The target is a DUF6894 domain-containing protein from Aureimonas, possibly just one of its domains: MRYYFNQIKGDGVVLDHEGSEHPDLAAALTEAVDAAREIMAVAVRSGWDISHEAFEVLDETHQVLARVPFSTVLSQREPSTKL

The starting binder is a nanobody, numbered sequentially along its chain: EVQLVESGGGLVQAGDSLRLSCTASGRTEGIGSVAWFRQAPGKEREFVSVINLVGGLTDYADSVRGRFSISADSAKNTVYLQMNSLKPEDTAVYYCAVSRKYPFALLKGPESYDHWGQGTQVTVSS

Computed backbone of the complex, before any changes:
């Protein structure tokens, strides 16, 4: 199934015109998290905090299935960290 | 298993307010999202509002933005929908739903919700 990942930037939107194929919503949301983390990493290197941005994940009918705020994609602590 | 009980529905006049409650009991651990959906006769179930309990983030359907407010009281395992300035087109059965999936997201699709309440009727007369 094809999903679209629009990036919500304050009062602007970067549209995903092409979309990408994923087997289900779980896979599409995993991609959205991974993409958000990559974009945030680049922004941090340039001194920008873009935690206020989000992805909207849409289906082939362009219905919004979920909003993924960038502020939610970073873990506080890795599960494998030894105590 | 989790059980959801909605309350607060009723018959009101246009311009009135109502507050719906959704109280969770049983297996409530790990719930990340709580949403309200509504279904009017002859229509598909539509998204109304969502609260993400991890970060407290909220979202609303455009038709209710500015009039409805979602909130949570974790001490009472209850989510509220405050509905102000009610209109006849708000007439519907209102359902609460919860999801343990994707705690990082504000889920707007009904397919993303694992458990549903039985619904409460809201009727707004002119």
């Amino acid at each position: 199934m094809r999903y679209y990942f629009n990036q919500i930037k304050g009062d602007g939107v970067v549209l995903d015109h092409e979309g990408s194929e994923h087997p289900d919503l779980a896979a599409a949301l995993t991609e959205a998290v991974d993409a958000a983390r990559e974009i945030m990493a680049v922004a941090v290197r340039s001194g920008w905090d873009i935690s206020h941005e989000a992805f909207e994940v849409l289906d082939e009918t362009h219905q919004v299935l979920a909003r993924v705020p960038f502020s939610t994609v970073l873990s506080q602590r890795e599960p494998s960290t030894k105590l | 298993e989790v059980q959801l009980v909605e309350s607060g529905g009723g018959l009101v006049q246009a311009g009135d307010s109502l507050r719906l409650s959704c109280t969770a009991s049983g297996r409530t651990e790990g719930i990340g999202s709580v949403a309200w959906f509504r279904q009017a006769p002859g229509k598909e179930r539509e998204f109304v509002s969502v609260i993400n309990l991890v970060g407290g983030l909220t979202d609303y359907a455009d038709s209710v933005r500015g009039r409805f407010s979602i909130s949570a009281d974790s001490a009472k395992n209850t989510v509220y929908l405050q509905m102000n300035s009610l209109k006849p087109e708000d007439t519907a059965v209102y359902y609460c739903a919860v999801s343990r999936k994707y705690p990082f997201a504000l889920l707007k699709g009904p397919e993303s919700y694992d458990h549903w309440g039985q619904g409460t009727q809201v009727t707004v007369s002119s």

The structures and binding effects described here may be plausible, but all are computed and none is measured.

The binder's CDR3 runs along a target strand, with Leu106 hydrogen bonding backbone to backbone with the target's Arg67, and Lys108 and Gly109 doing likewise with its Leu65. On the target's neighbouring helical surface, binder Tyr102 rests against Ala26 and Leu29, while binder Phe104 nestles among Leu29, Val33 and the strand's Val68. From CDR2, Leu57 leans on the target's Pro69, and Asp59 forms a salt bridge with its Arg67. Every edit is to the binder, and each variant is built on the current lead, initially this design.

Is it correct to say that Leu107Phe outperforms the current lead? No, it is predicted to bind far worse. Leu107 only grazes the target's Leu29, Leu65 and Ala66, and with phenylalanine the complex cannot be modelled reliably. A rigid ring may not fit between helix and strand.

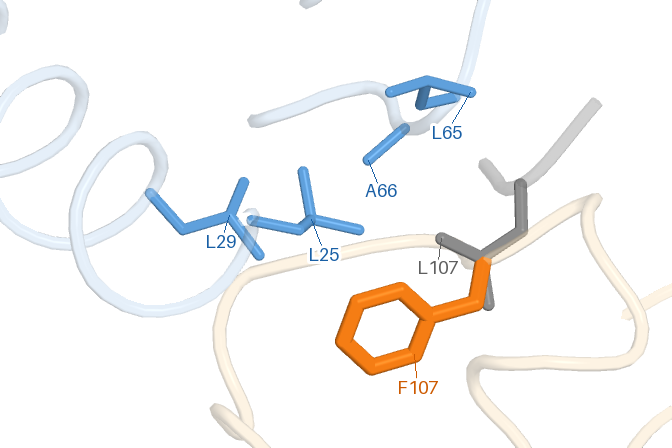
Leu107Phe, with the old side chain gray, the new one orange, and target residues Leu25, Leu29, Leu65 and Ala66 blue. Dashes in these pictures mark polar contacts in a single prediction; the description keeps to bonds found in a majority of the models.

Is Ala105Pro an upgrade? No, it is a large predicted downgrade. Ala105 lightly brushes the target strand from Ala66 to Val68, and the variant finds no dependable placement. Proline restricts the backbone and adds bulk, either of which could disturb the strand pairing next door.

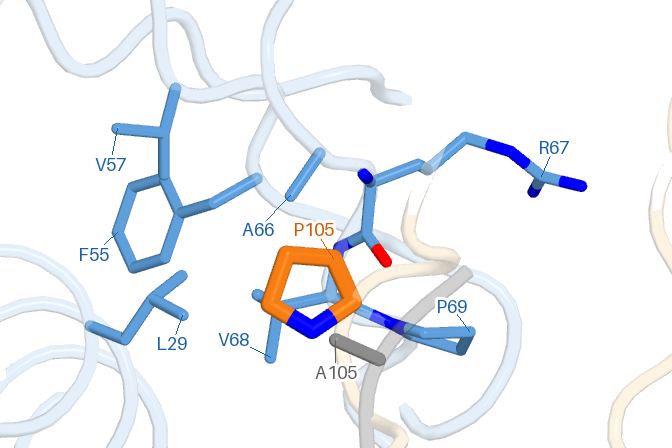
Ala105Pro laid onto the earlier design's pose, near target residues Ala66, Arg67 and Val68.

With Phe104Ile/Gly109His, would the binder hold on more firmly? No, far less firmly, according to the prediction. The edits replace both the ring against the target's Leu29, Val33 and Val68 and the glycine bonded to its Leu65. No trustworthy pose emerges, and either edit could be responsible.

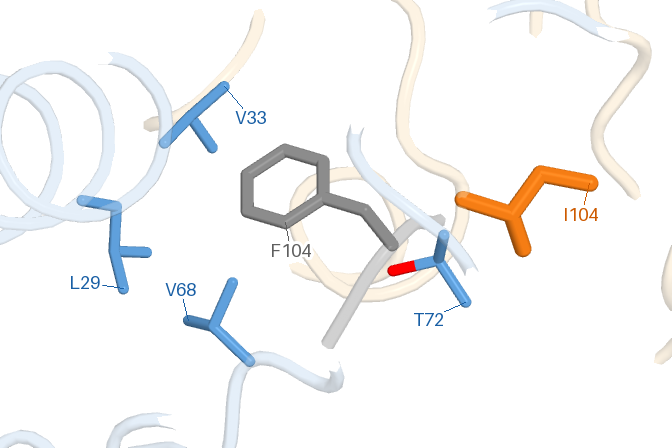
Phe104Ile beside target residues Leu29, Val33, Val68 and Thr72.

How does binding shift, if at all, with Ser112Tyr? It is computed to shift sharply downward. Ser112 just reaches Leu25 on the target helix, and with tyrosine the binder's position becomes uncertain. This edge of the interface may lack room for a ring.

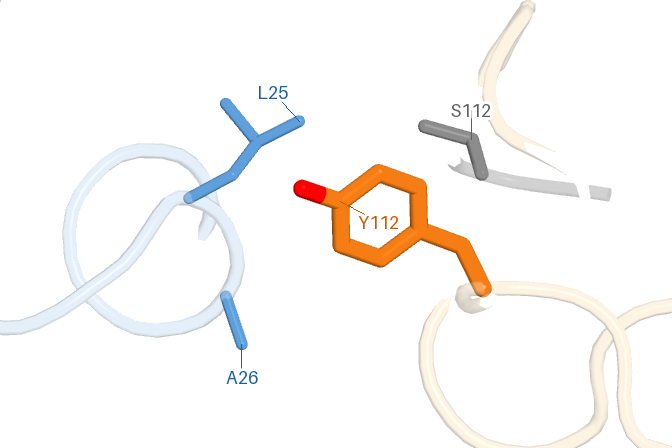
Ser112Tyr beside target residues Leu25 and Ala26.

Should I worry about what Leu106Glu does to binding? Yes, binding is predicted to worsen greatly. Besides its backbone bond, Leu106 lays its side chain against the target's Arg67. Glutamate might seem a natural partner for arginine, yet it yields no reliable complex, suggesting that nonpolar contact matters more here than opposite charge.

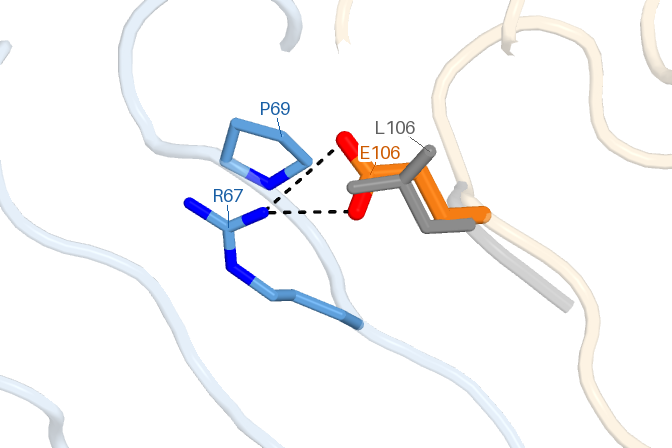
Leu106Glu beside target residues Arg67 and Pro69.

Does Leu57Ile push affinity up or down? Far down, in the prediction. Leu57 rests on the target's Pro69, and the isoleucine variant cannot be placed with confidence. Branching closer to the backbone may alter the fit, though the contacts do not explain so large a loss.

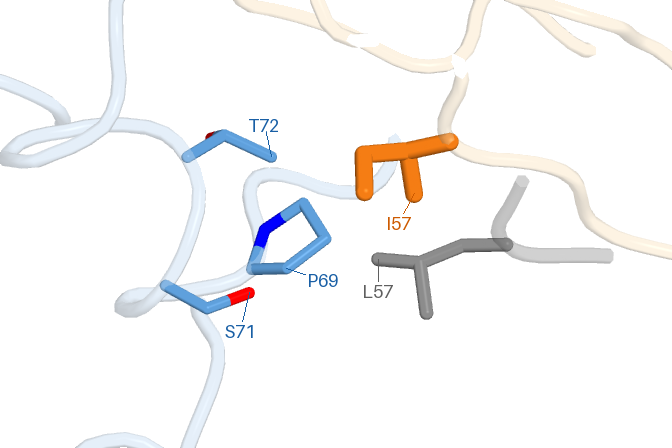
Leu57Ile beside target residues Pro69, Ser71 and Thr72.

Is it fair to say that Ser112Arg beats the current lead? No, its predicted binding falls far short. A long, charged side chain replaces the serine skimming the target's Leu25, and no convincing pose results. As with tyrosine, size is a plausible cause.

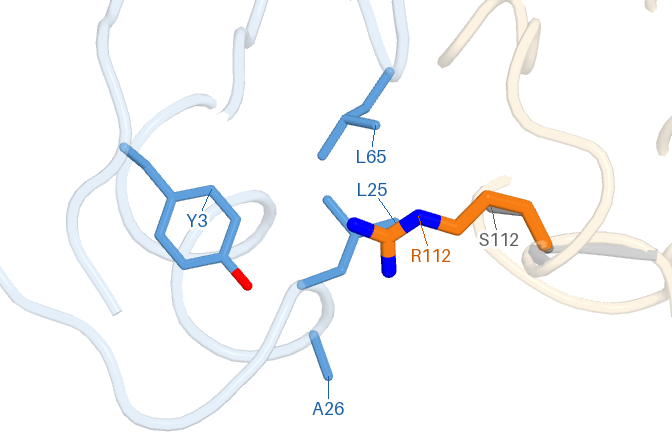
Ser112Arg laid onto the earlier design's pose, near target residues Leu25, Ala26 and Leu65.

Does Leu57Phe count as an upgrade? No, it is modelled as a severe downgrade. Aromatic rings often stack well on proline, but replacing the leucine on the target's Pro69 again leaves the complex unresolved. Since isoleucine also fares badly, leucine's particular shape may matter.

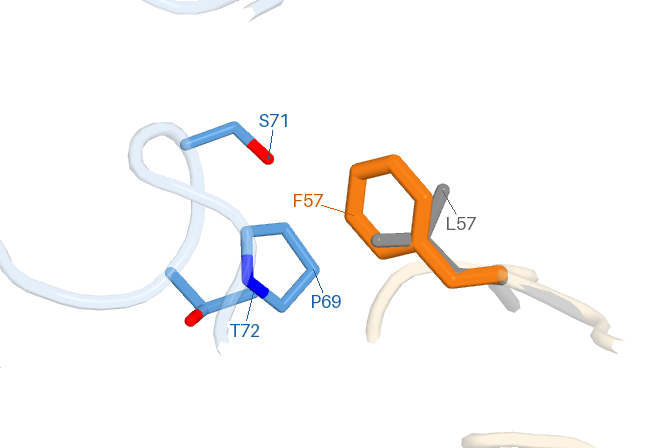
Leu57Phe laid onto the earlier design's pose, near target residues Pro69, Ser71 and Thr72.

Would Ala105Met give a firmer grip? No, the expected grip is much weaker. Methionine might extend alanine's light contact with the target's Ala66, Arg67 and Val68, but it produces no credible pose. Together with proline, it suggests that space here is tight.

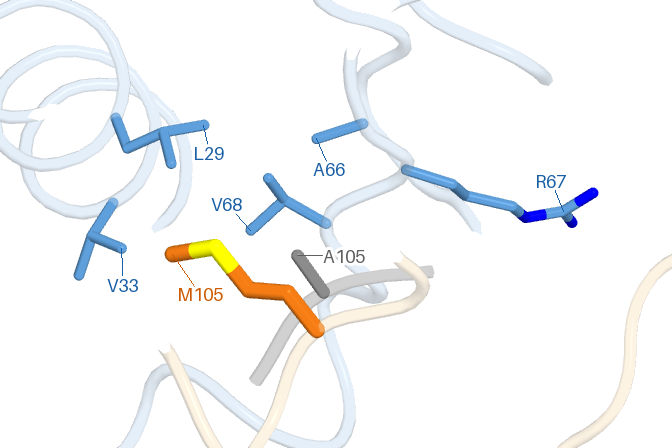
Ala105Met among target residues Leu29, Val33, Ala66, Arg67 and Val68.

Can you tell me which way binding moves with Tyr102Trp/Ala105Val? Steeply downward, by the prediction. One edit enlarges the ring on the target's Ala26 and Leu29, the other enlarges the alanine beside its strand, and the pose becomes unreliable. Valine fits the pattern of crowding at 105, but its effect cannot be separated from tryptophan's.

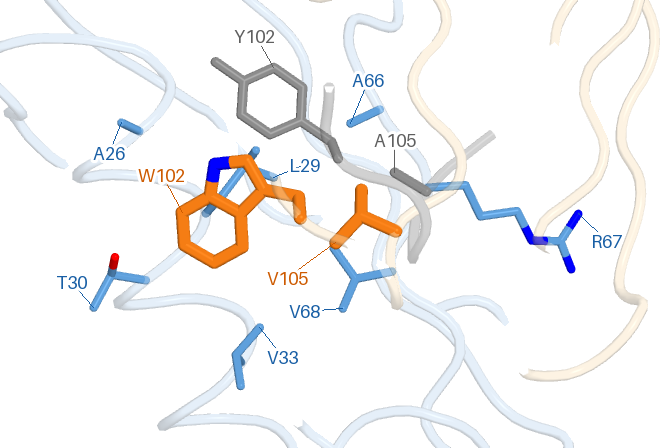
Tyr102Trp/Ala105Val near target residues Ala26, Leu29, Val33, Ala66 and Val68.

Is Asp59Trp/Phe104Asn cause for concern? Yes, binding is predicted to worsen. Trp59 trades the salt bridge for contact with the target's Val64, Ala66 and Arg67. Asn104 keeps the backbone bond to the target's Thr72, adds another hydrogen bond there and still meets Val33, but gives up Leu29 and Val68.

Binder residues Ala105 and Leu106 now reach the target's Leu29 and Pro69 respectively, while Gly109 loses its backbone bond. Putting a polar amide in a greasy patch is a likely cost, though neither edit is tested alone.

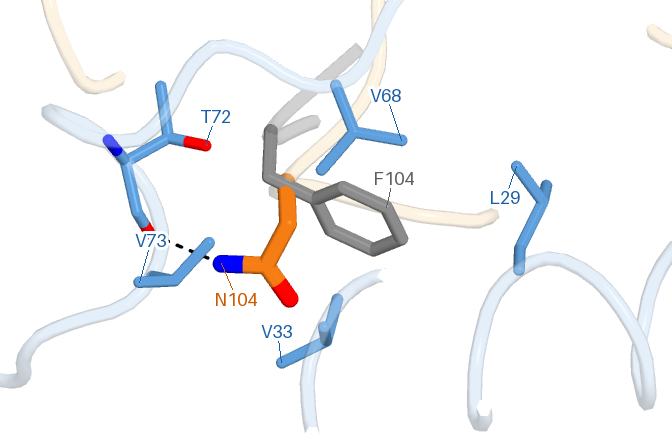
Phe104Asn among target residues Leu29, Val33, Val68, Thr72 and Val73.

In your opinion, does Lys108Tyr raise or lower affinity? It raises predicted affinity. Lys108 touches the target's Val64 but holds a positive charge near its Arg67. Tyrosine keeps the backbone bond to Leu65 and spreads along the target from Val64 through Arg67. Removing the repulsion and covering more surface probably outweigh the loss of the binder's Asp59 salt bridge and Gly109 backbone bond. This variant becomes the current lead.

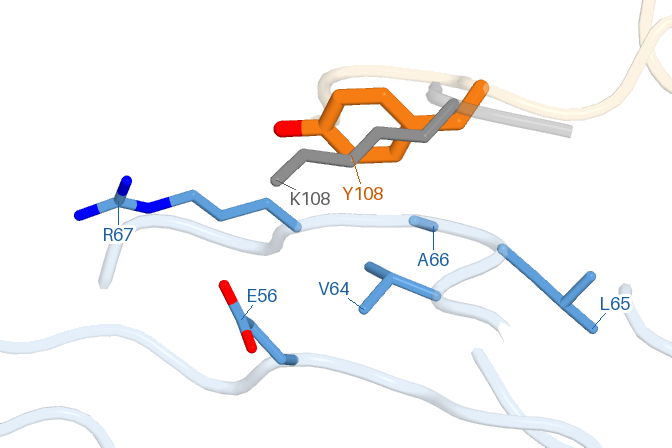
Lys108Tyr beside target residues Val64, Leu65, Ala66 and Arg67.

Is it accurate to say that Gly32Asn/Leu106Ile outperforms the current lead? Yes, it is predicted to bind better. In CDR1, Gly32 scarcely meets the target's Thr81, whereas asparagine hydrogen bonds to it. Ile106 preserves leucine's backbone bond and side-chain contact with the target's Arg67. The gain cannot be assigned to either edit, and both join Tyr108 in the current lead.

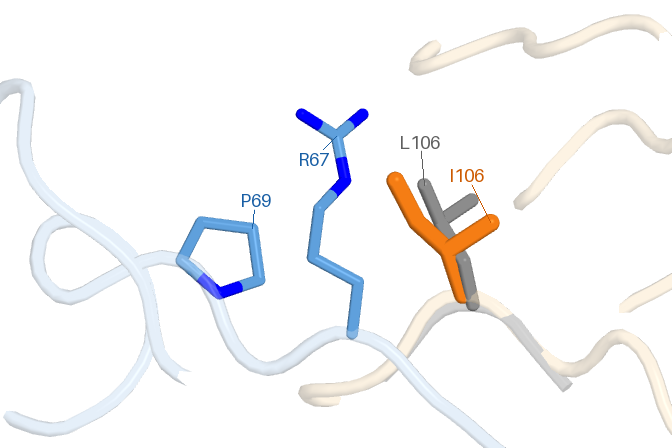
Leu106Ile beside target residues Arg67 and Pro69.

Is Ile106Thr an upgrade? No, it is a major computed downgrade. Threonine retains the backbone bond to the target's Arg67 but no longer lies against that residue. It is branched like isoleucine, yet smaller and polar, so this result and glutamate's both point to a need for a sizeable hydrocarbon side chain. Ile106 stays.

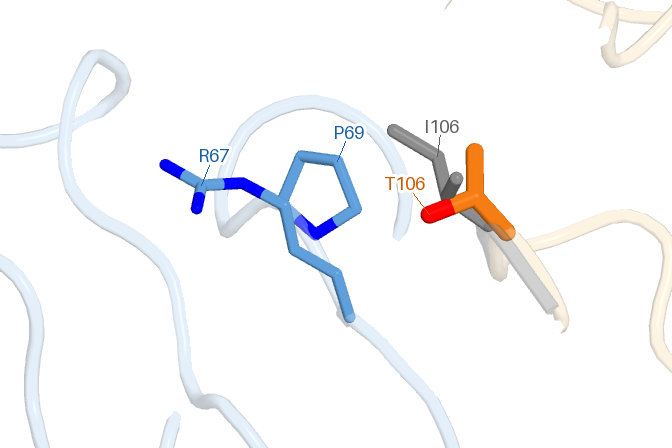
Ile106Thr beside target residues Arg67 and Pro69.

With Gly55Phe, would the binder hold the target more firmly? Yes, more firmly in the model. Gly55 in CDR2 makes no lasting contact, while phenylalanine settles against the target's Thr72 and Ser75. The ring appears to cover unused surface without displacing existing contacts, and it is carried into the current lead.

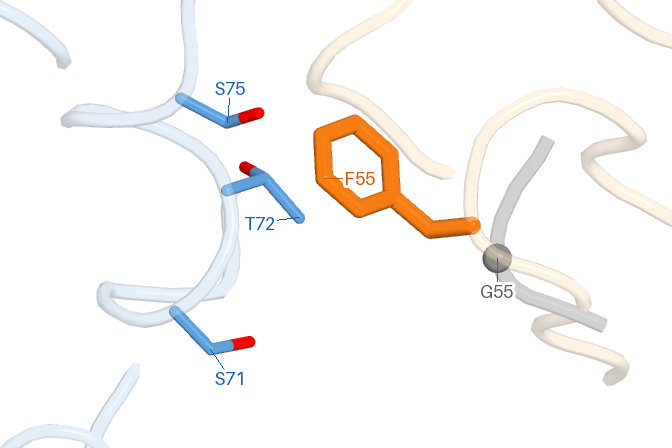
Gly55Phe beside target residues Ser71, Thr72 and Ser75.

What shift in binding, if any, comes with Tyr102Asn? A downward one is predicted. Tyrosine spans the target's Ala26 and Leu29, but asparagine reaches only Leu29. The binder's Phe104 also leaves the target's Leu29 and Val68 and picks up Val73, while its Ala105 moves against Leu29. The ring at 102 may therefore both cover the helix and keep Phe104 seated, and Tyr102 is retained.

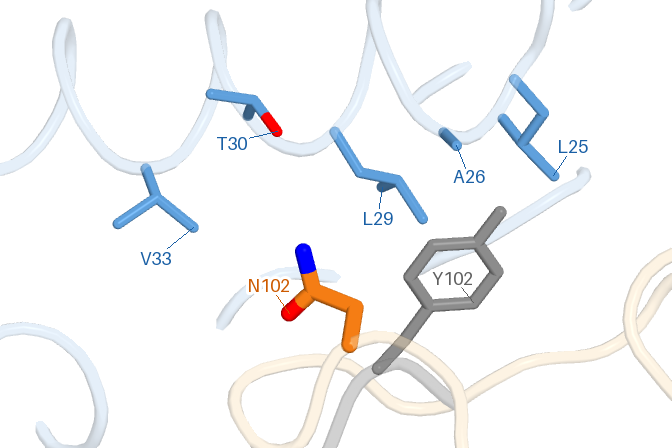
Tyr102Asn beside target residues Leu25, Ala26, Leu29, Thr30 and Val33.

Need I worry about Ser112Ala? No, it seems to leave predicted binding about the same. Alanine grazes the target's Leu25 just as serine does, and a new contact between binder Asn77 and target Leu83 brings no evident benefit. Given the tyrosine and arginine results, smallness seems to matter more than the hydroxyl. The current lead keeps Ser112.

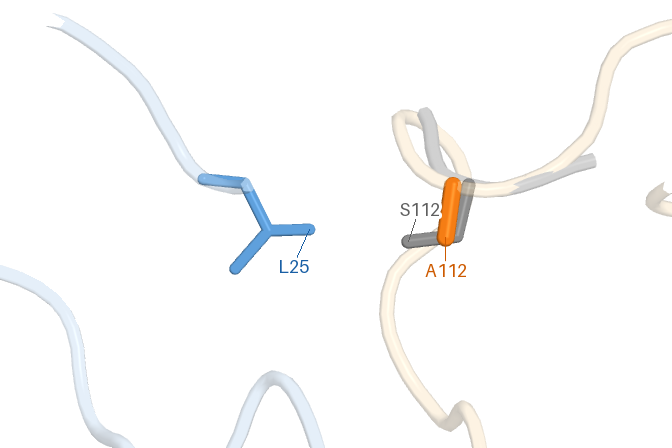
Ser112Ala beside target residue Leu25.

The best design overall carries Gly32Asn/Gly55Phe/Leu106Ile/Lys108Tyr and is predicted to bind far better than the start: EVQLVESGGGLVQAGDSLRLSCTASGRTEGINSVAWFRQAPGKEREFVSVINLVFGLTDYADSVRGRFSISADSAKNTVYLQMNSLKPEDTAVYYCAVSRKYPFAILYGPESYDHWGQGTQVTVSS

Its interface is modelled with confidence and again includes the Gly109 backbone bond. The Asn32 hydrogen bond and the original contacts of Leu57 and Asp59 are not among its steady features.

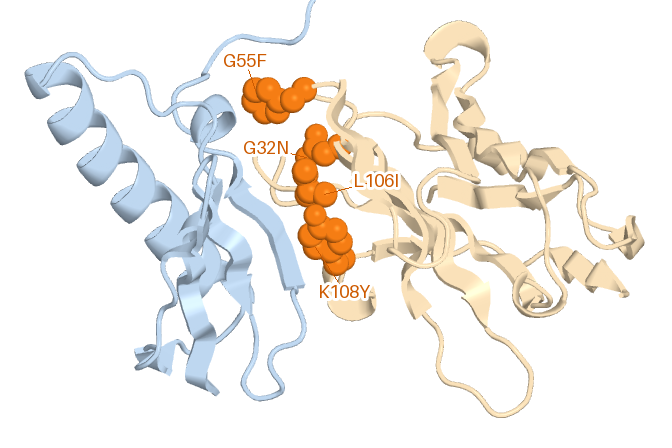
The final complex, with the target pale blue, the binder pale orange and side chains that differ from the start as orange spheres.

For this target, the predictions favor a CDR3 that pairs its backbone with the target's Leu65 and Arg67 through binder positions 106, 108 and 109. Side chains should cover that strand, with isoleucine or leucine at 106 and tyrosine rather than lysine at 108. They also favor the binder's aromatic rings on the adjoining surface: Tyr102 on the target's Ala26 and Leu29, Phe104 among Leu29, Val33 and Val68, and Phe55 on Thr72 and Ser75.

Binder positions 105 and 112 are best kept small, and leucine is the safest choice seen at 57 and 107. The predictions argue against extra bulk at those sites, small polar replacements for the rings at 102 and probably 104, and polar or charged side chains at 106, even an acid that seems to complement the target's Arg67.